The target was a core-binding (CB) domain-containing protein from Hyphomicrobiaceae.

Target sequence: MRKFNAENERVKRGYIDFLRHADGKSEATIDKCAAALNRFEESTGFKPFKNFYIEQAKRFKLKLERSRNPNSGEPLSVATRGATRRLVKVFFKWLAFRPGCRSKIHPADAEYFNLTAKDKAVAHAL

Starting binder sequence: MPERPPTDRELELLIEMYNLARQERGFSKEEARAIYQELRAELRTSDPAVAEAIFQRYRRKYILGQ

Structure prediction before any mutation:
């Protein structure tokens, strides 16, 4: 059964408005951002974004490394995995400046979505 | 000529500028967007190493009224 989080839906609406209004992103780019955020939410069990902690980013990175294209059965491309991580990272950079989230999210928290040497070593072992 | 994406620090500065315009100066969404887009355009064509200096110039101009 697929879940949702009503607070997260309000946050995502605000982010989409920011991307469209302030940053001038295309609808295609916005759709990719929404899909990436959905993947992240699925990885956390739809927990509130504002309660982010570093293990959520670690689990998300691991799940992406194990993800496969449902049609071909092949692993997601390196480019697709990288773009997905980047899109979630940029969202958390934005979230850190959102009123009501500033005391809970620091801009540096988004850096946990970067691949570390340890993350790359784990991916190779899989 | 393809434009480079903002660095992580540049993105933080852009978001901060938008929020300062909206919250400190009470600019409308349209006005804050214009300032954001102007700053973004200059950052995109500049050395990332000077991003902080460019941000402070925009902050002095649009937020502090200098």
């Amino acid at each position: 059964m697929r879940k949702f989080n009503a607070e997260n839906e309000r946050v995502k609406r605000g982010y989409i408005d920011f991307l469209r209004h302030a940053d001038g992103k295309s609808e295609a780019t916005i759709d990719k951002c929404a899909a990436a955020l959905n993947r992240f939410e699925e990885s956390t069990g739809f927990k509130p974004f504002k309660n982010f902690y570093i293990e959520q980013a670690k689990r998300f990175k691991l799940k992406l490394e194990r993800s496969r294209n449902p049609n071909s059965g092949e692993p997601l491309s390196v480019a697709t995995r990288g773009a997905t991580r980047r899109l979630v990272k940029v969202f958390f950079k934005w979230l850190a400046f959102r009123p009501g989230c500033r005391s809970k999210i620091h801009p540096a928290d988004a850096e946990y979505f970067n691949l570390t040497a340890k993350d790359k070593a784990v991916a190779h072992a899989l | 000529m393809p434009e480079r994406p903002p660095t992580d620090r540049e993105l933080e500065l852009l978001i901060e500028m938008y929020n300062l315009a909206r919250q400190e100066r009470g600019f409308s969404k349209e006005e804050a967007r214009a300032i954001y887009q102007e700053l973004r355009a200059e950052l995109r064509t500049s050395d990332p190493a000077v991003a902080e200096a460019i941000f402070q110039r925009y902050r002095r101009k649009y937020i502090l009224g200098q």

All structures and outcomes described here were predicted by computation, and none was measured in the laboratory.

The first candidate, E12->D + N19->E + Q23->E, was a poorer predicted binder than the starting design. It shortened one acidic side chain on the binder's first helix and added two more. Neither it nor the starting design could be placed reliably on the target, so no contact explained the decline. The starting design remained the current lead.

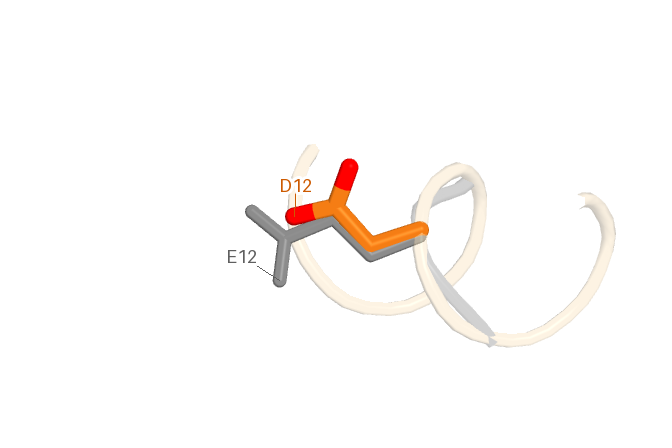
Binder edit E12->D, with the old binder overlaid on the new pose and no target residue near enough to draw; in close-ups, old side chains are gray, new ones orange and target residues blue. Throughout, dashed lines are the polar contacts of just the one model drawn; the text follows the consensus of the predictions, so the two can differ.

P6->F + Q23->E was predicted to be harmful. An aromatic ring replaced a rigid proline in the binder's opening loop, and a neutral amide on the first helix became an acid. The binding position stayed uncertain, and neither edit was kept.

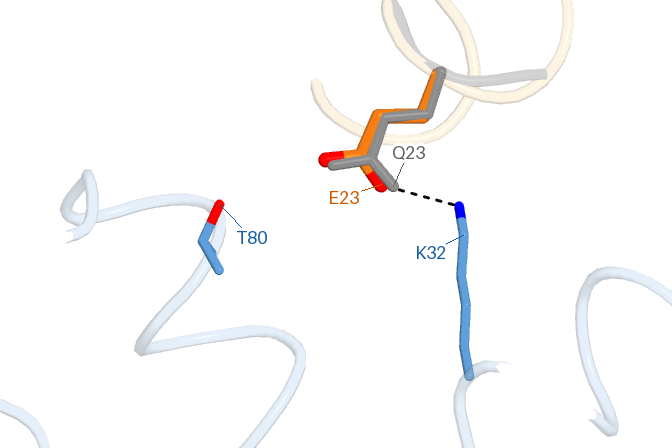
Binder edit Q23->E near target K32 and T80, with the old binder overlaid on the new pose.

With E12->D + I15->D, the binder was inferior by the score. Aspartate favors helices less than either residue it replaced, and at binder position 15 it exchanged a hydrophobic side chain for a charge. Either effect might have mattered, but there was no dependable complex in which to check.

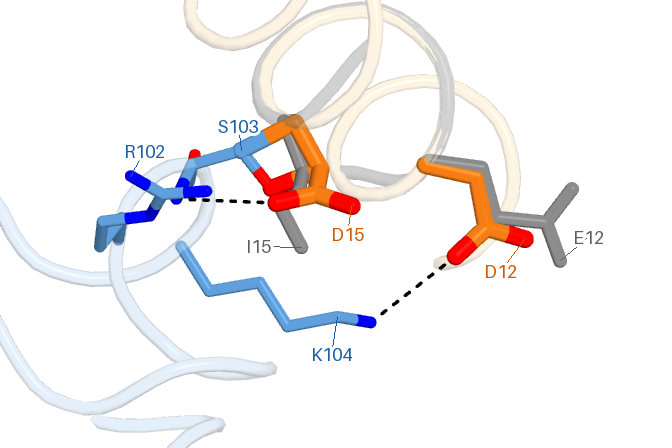
Binder edits I15->D and E12->D near target R102, S103 and K104, with the old binder overlaid on the new pose.

The combination P5->E + I15->L + Q23->E was predicted to be harmless, leaving the result about level with the current lead. It added negative charge to the binder's opening loop and first helix while keeping position 15 hydrophobic. No clear docking arrangement emerged, and the edits were not carried forward.

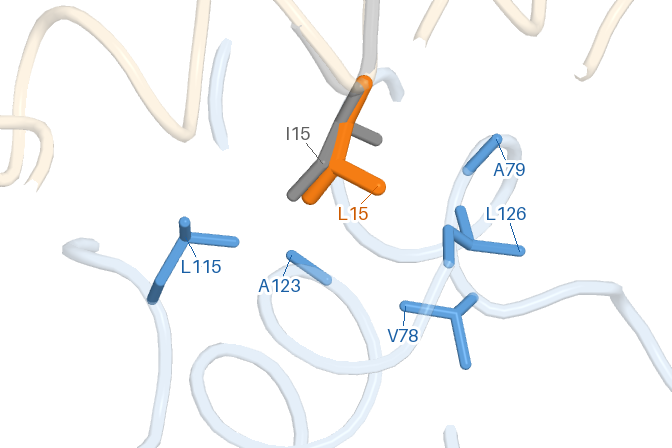
Binder edit I15->L near target V78, A79, L115, A123 and L126, with the old binder overlaid on the new pose.

E12->L + E16->M + Q37->T gave a poorer predicted binder. Two acids one turn apart on the binder's first helix became hydrophobic, and a glutamine on the second helix was shortened. The added nonpolar surface did not settle the binder on any site.

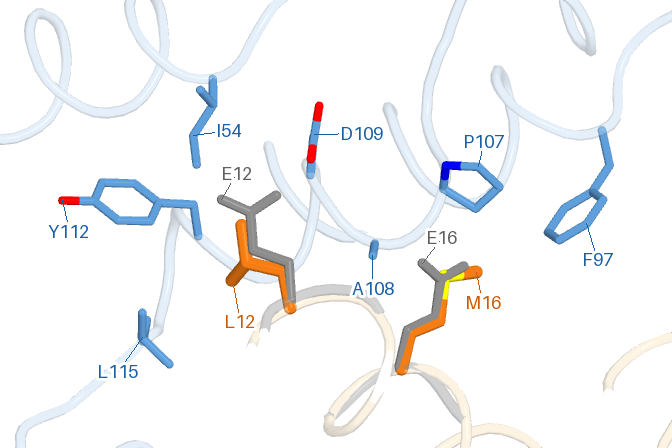
Binder edits E12->L and E16->M among target residues including I54, F97, P107 and Y112, with the old binder overlaid on the new pose.

The next candidate, E12->I + R33->Q + R40->I, was inferior by the score. It removed an acid from the binder's first helix and two positive charges from its second. The placement was again too uncertain to trace the loss to a particular edit.

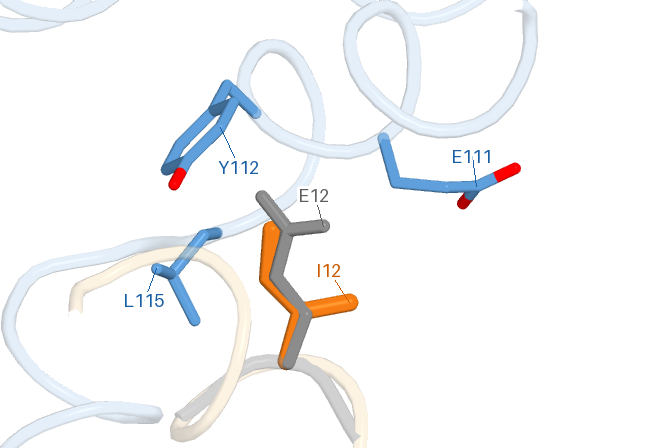
Binder edit E12->I near target E111, Y112 and L115, with the old binder overlaid on the new pose.

Together, P6->L + N19->Q + K61->R were predicted to be harmful. Leucine freed the backbone of the binder's opening loop, while the other edits preserved an amide on the first helix and a positive charge on the third. No trustworthy contacts were available to explain the result.

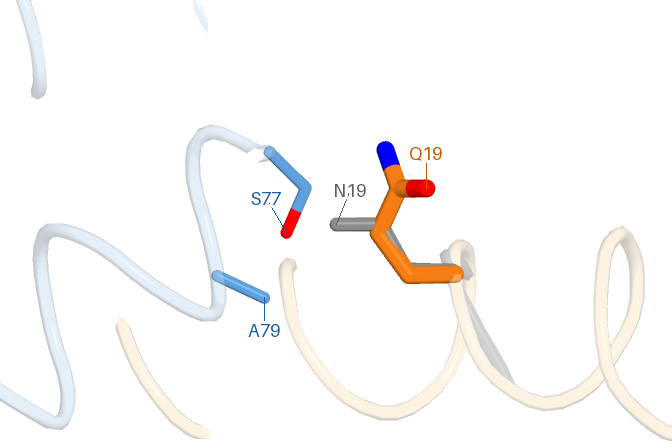
Binder edit N19->Q near target S77 and A79, with the old binder overlaid on the new pose.

R33->Y + R40->Q made the design a poorer predicted binder. Two arginines along the binder's second helix gave way to neutral but still sizable side chains, and the interface remained undefined.

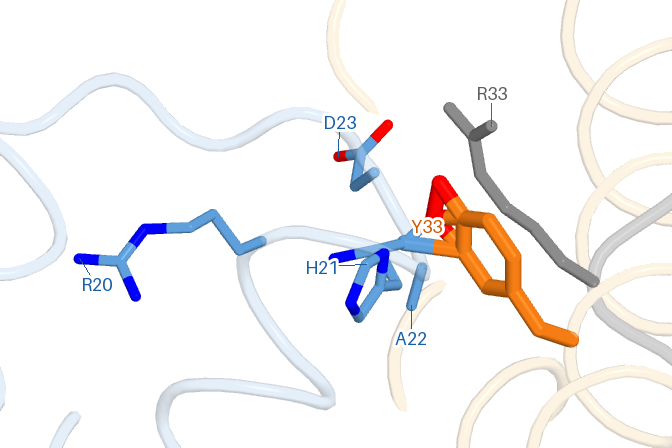
Binder edit R33->Y near target R20, H21, A22 and D23.

By the score, E16->L + R33->K was inferior to the current lead. The binder's first helix gained a hydrophobic residue, while the second kept a long, positive side chain at position 33. The model could not dock this candidate with confidence either.

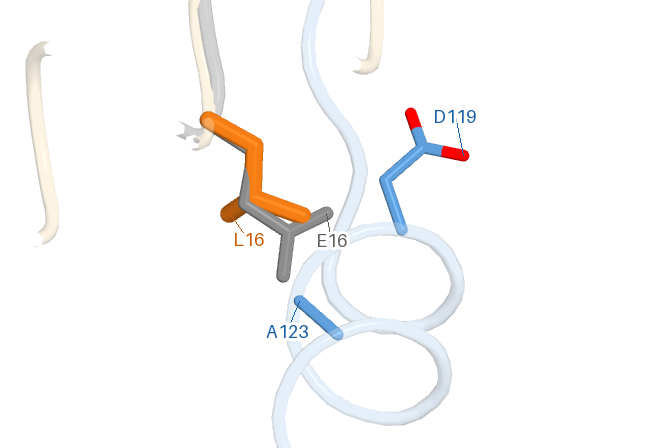
Binder edit E16->L near target D119 and A123, with the old binder overlaid on the new pose.

P6->D + N19->Y + R33->L was predicted to be harmful. It put an acid in the binder's opening loop, a hydroxyl-bearing ring on the first helix and a branched hydrocarbon on the second. Without a reliable pose the cause was unclear, and the starting design stayed the current lead.

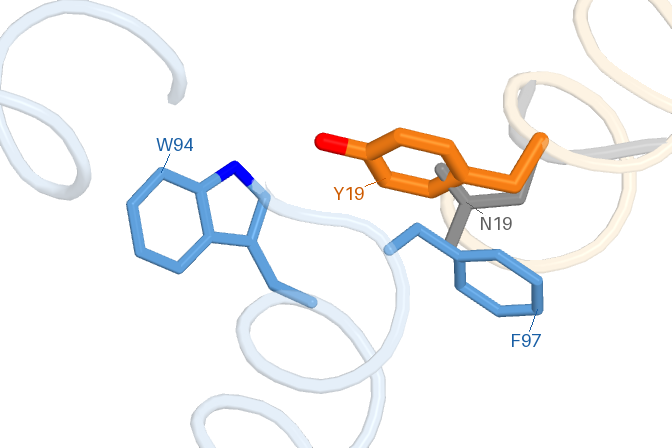
Binder edit N19->Y near target W94 and F97, with the old binder overlaid on the new pose.

P5->E + N19->F + R33->A produced a far better predicted binder, with a well-defined interface where there had been none. Binder F19, on the first helix, lay against target W94, F97, R98 and P99, where a target helix runs into a loop. A phenyl ring suits such a patch of aromatic and aliphatic surfaces better than a small polar amide does. On the binder's second helix, A33 sat against target A22, suggesting a close approach with little room for arginine. Binder E5 made no lasting contact with the target. The contacts pointed to F19 and A33, although their contributions were not separated. This candidate became the current lead with all three edits.

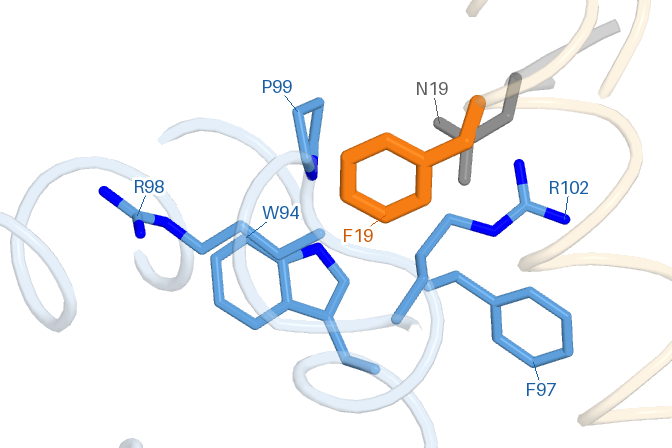
Binder edit N19->F beside target W94, F97, R98, P99 and R102.

Against this new lead, E12->V + F19->V was far inferior by the score. Binder E12 had rested against target K93 and P107 and formed a salt bridge with K93, although it also lay near the like charge of target E111. Valine lost both charge interactions, kept the packing and added contact with target F97. At binder position 19, valine retained F97 but no longer reached target W94, R98 or P99. The shrunken hydrophobic contact was a plausible cause, though the edit at position 12 could have contributed.

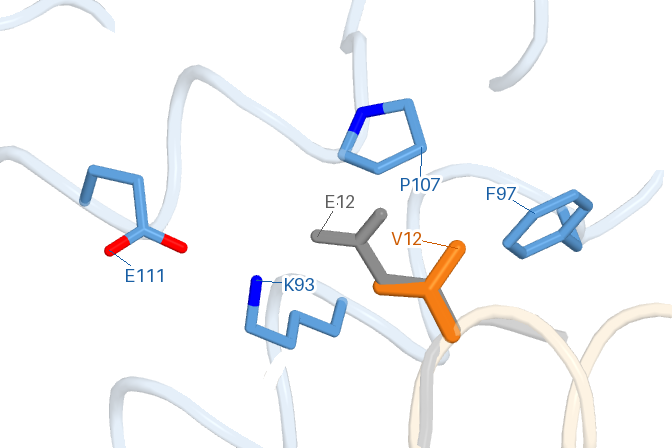
Binder edit E12->V beside target K93, F97, P107 and E111.

E16->I + A33->R was predicted to be very harmful, and the binder no longer had a reliable placement. In the current lead, binder E16 had leaned on target F97 and binder A33 on target A22. Restoring arginine may have crowded the close approach between the helices, but the simultaneous change beside target F97 left that unproven.

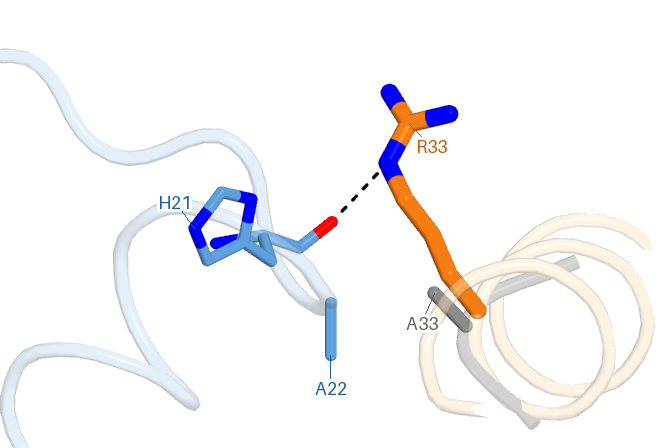
Binder edit A33->R beside target H21 and A22.

A much poorer predicted binder resulted from F19->V + Q37->L, which also left the docking uncertain. Binder Q37, on the second helix, had formed a hydrogen bond to the backbone of target A22, which a leucine side chain cannot do. The candidate also gave up the ring that had covered the patch around target W94. Both losses probably weakened the predicted interface.

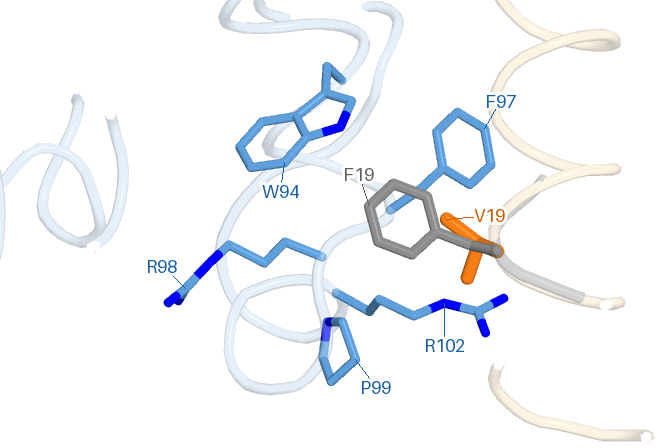
Binder edit F19->V beside target W94, F97, R98, P99 and R102, with the variant overlaid on the earlier design's pose.

E12->T + Q23->E was predicted to be helpful. Binder T12 replaced the salt bridge to target K93 with a hydrogen bond and packed against target F97 instead of P107. Being neutral, it also removed the like-charge pairing with target E111. Threonine's hydroxyl and methyl groups seemed well suited to a spot bordered by a lysine and an aromatic ring. Binder E23 touched target P99 just as Q23 had, so the contacts offered more explanation at position 12, though neither edit was tested alone. Both were carried into the new current lead. The gain also suggested that the salt bridge was dispensable, making the lost ring the likelier problem in the earlier double-valine candidate.

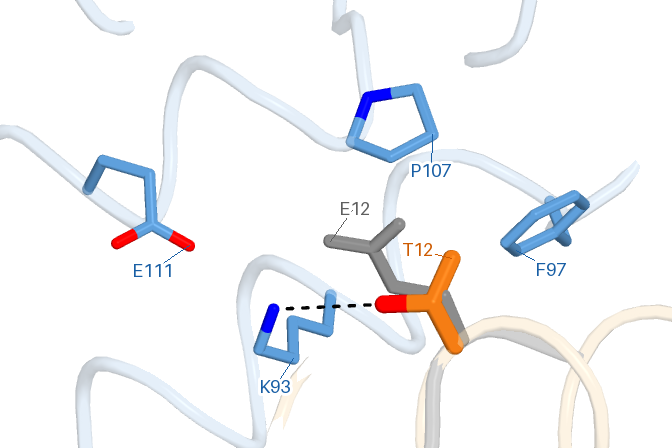
Binder edit E12->T beside target K93, F97, P107 and E111.

The candidate T12->M + I15->Y + R40->Y was far inferior by the score. Binder M12 touched target F97 and P107 but lost the hydrogen bond to target K93. Binder Y15 kept isoleucine's contacts with target K93, W94 and F97 and also reached target F18. On the second helix, binder R40 had formed a salt bridge with target D23 and a hydrogen bond to its backbone, whereas Y40 found no steady partner. Binder L11 also lost touch with target V90, perhaps because the bulkier residues shifted the first helix. The added packing apparently did not compensate for these losses.

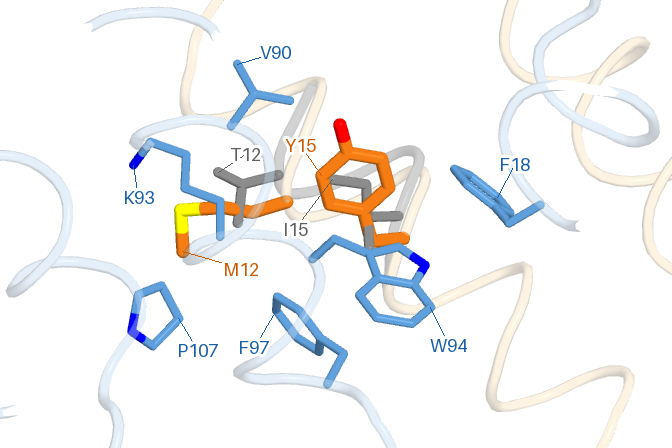
Binder edits I15->Y and T12->M beside target F18, V90, K93, W94, F97 and P107.

F19->Q + Y36->F yielded a far poorer predicted binder. Like valine, glutamine at binder position 19 kept contact only with target F97. On the second helix, binder F36 preserved the packing against target F18, A22 and D23, but without tyrosine's hydroxyl it lost the hydrogen bond to D23. Hydrophobic coverage and a polar anchor disappeared together, so the cost could not be divided between them.

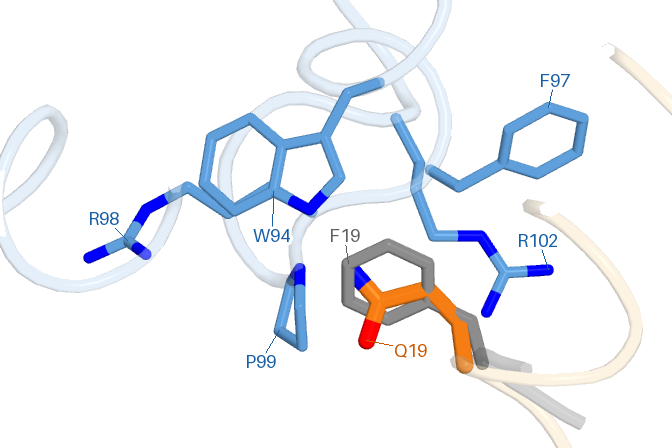
Binder edit F19->Q beside target W94, F97, R98, P99 and R102.

F19->Y + A33->Q was predicted to be strongly harmful, and confidence in the pose was lost. The added hydroxyl may have fitted poorly where binder F19 had met target W94, F97, R98 and P99, or glutamine may have been too large where binder A33 had met target A22. Both candidates carrying Y19 also had a residue larger than alanine at position 33, so tyrosine itself could not be judged separately.

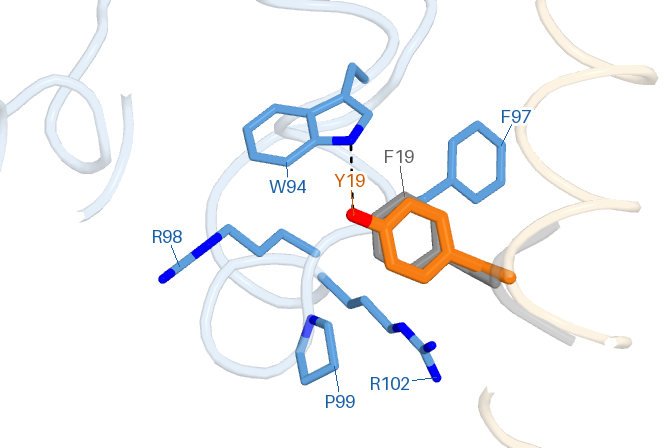
Binder edit F19->Y beside target W94, F97, R98, P99 and R102.

The best design overall therefore carried P5->E + E12->T + N19->F + Q23->E + R33->A. It was a far better predicted binder than the starting design and had a confidently modelled interface.

Final binder sequence: MPEREPTDRELTLLIEMYFLAREERGFSKEEAAAIYQELRAELRTSDPAVAEAIFQRYRRKYILGQ

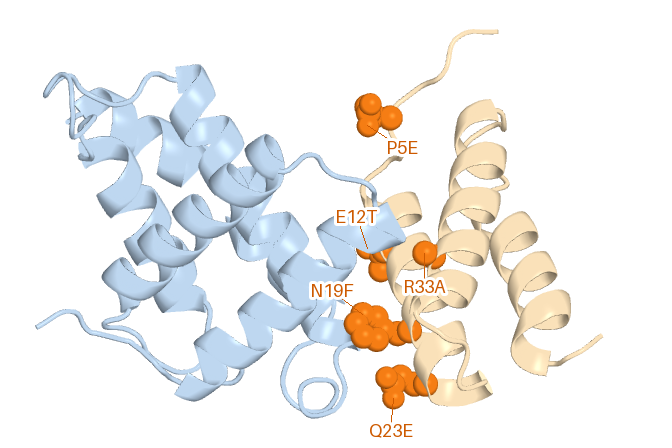
The whole final complex, with the target in pale blue, the binder in pale orange and the side chains that differ from the start as orange spheres.

The predictions favored a binder that covered two neighboring regions of this target. Along the binder's first helix, they favored phenylalanine at position 19 against target W94, F97, R98 and P99, supported by aliphatic I15 against target K93, W94 and F97 and by L11 against target V90. At binder position 12 they favored a small, neutral hydrogen-bonding residue between target K93 and F97. Binder D8 formed salt bridges with target R86 and K89, despite lying near target E111, and binder Y18 packed against target F18 and A22, but neither position was varied.

Along the binder's second helix, the predictions favored a very small residue at position 33 opposite target A22, surrounded by polar anchors. These were an amide at binder Q37 for the backbone of target A22, and a hydroxyl-bearing ring at binder Y36 and a positive charge at binder R40 for target D23. Binder K29, also never varied, paired with target D17. The changes to avoid, by the same predictions, were replacing binder F19 with a smaller or more polar residue, enlarging A33, crowding positions 12 and 15, and removing the groups that bonded to target A22 and D23. Because every candidate combined several edits, each of these preferences remained an inference, best supported by the recurring pattern at binder positions 19 and 33.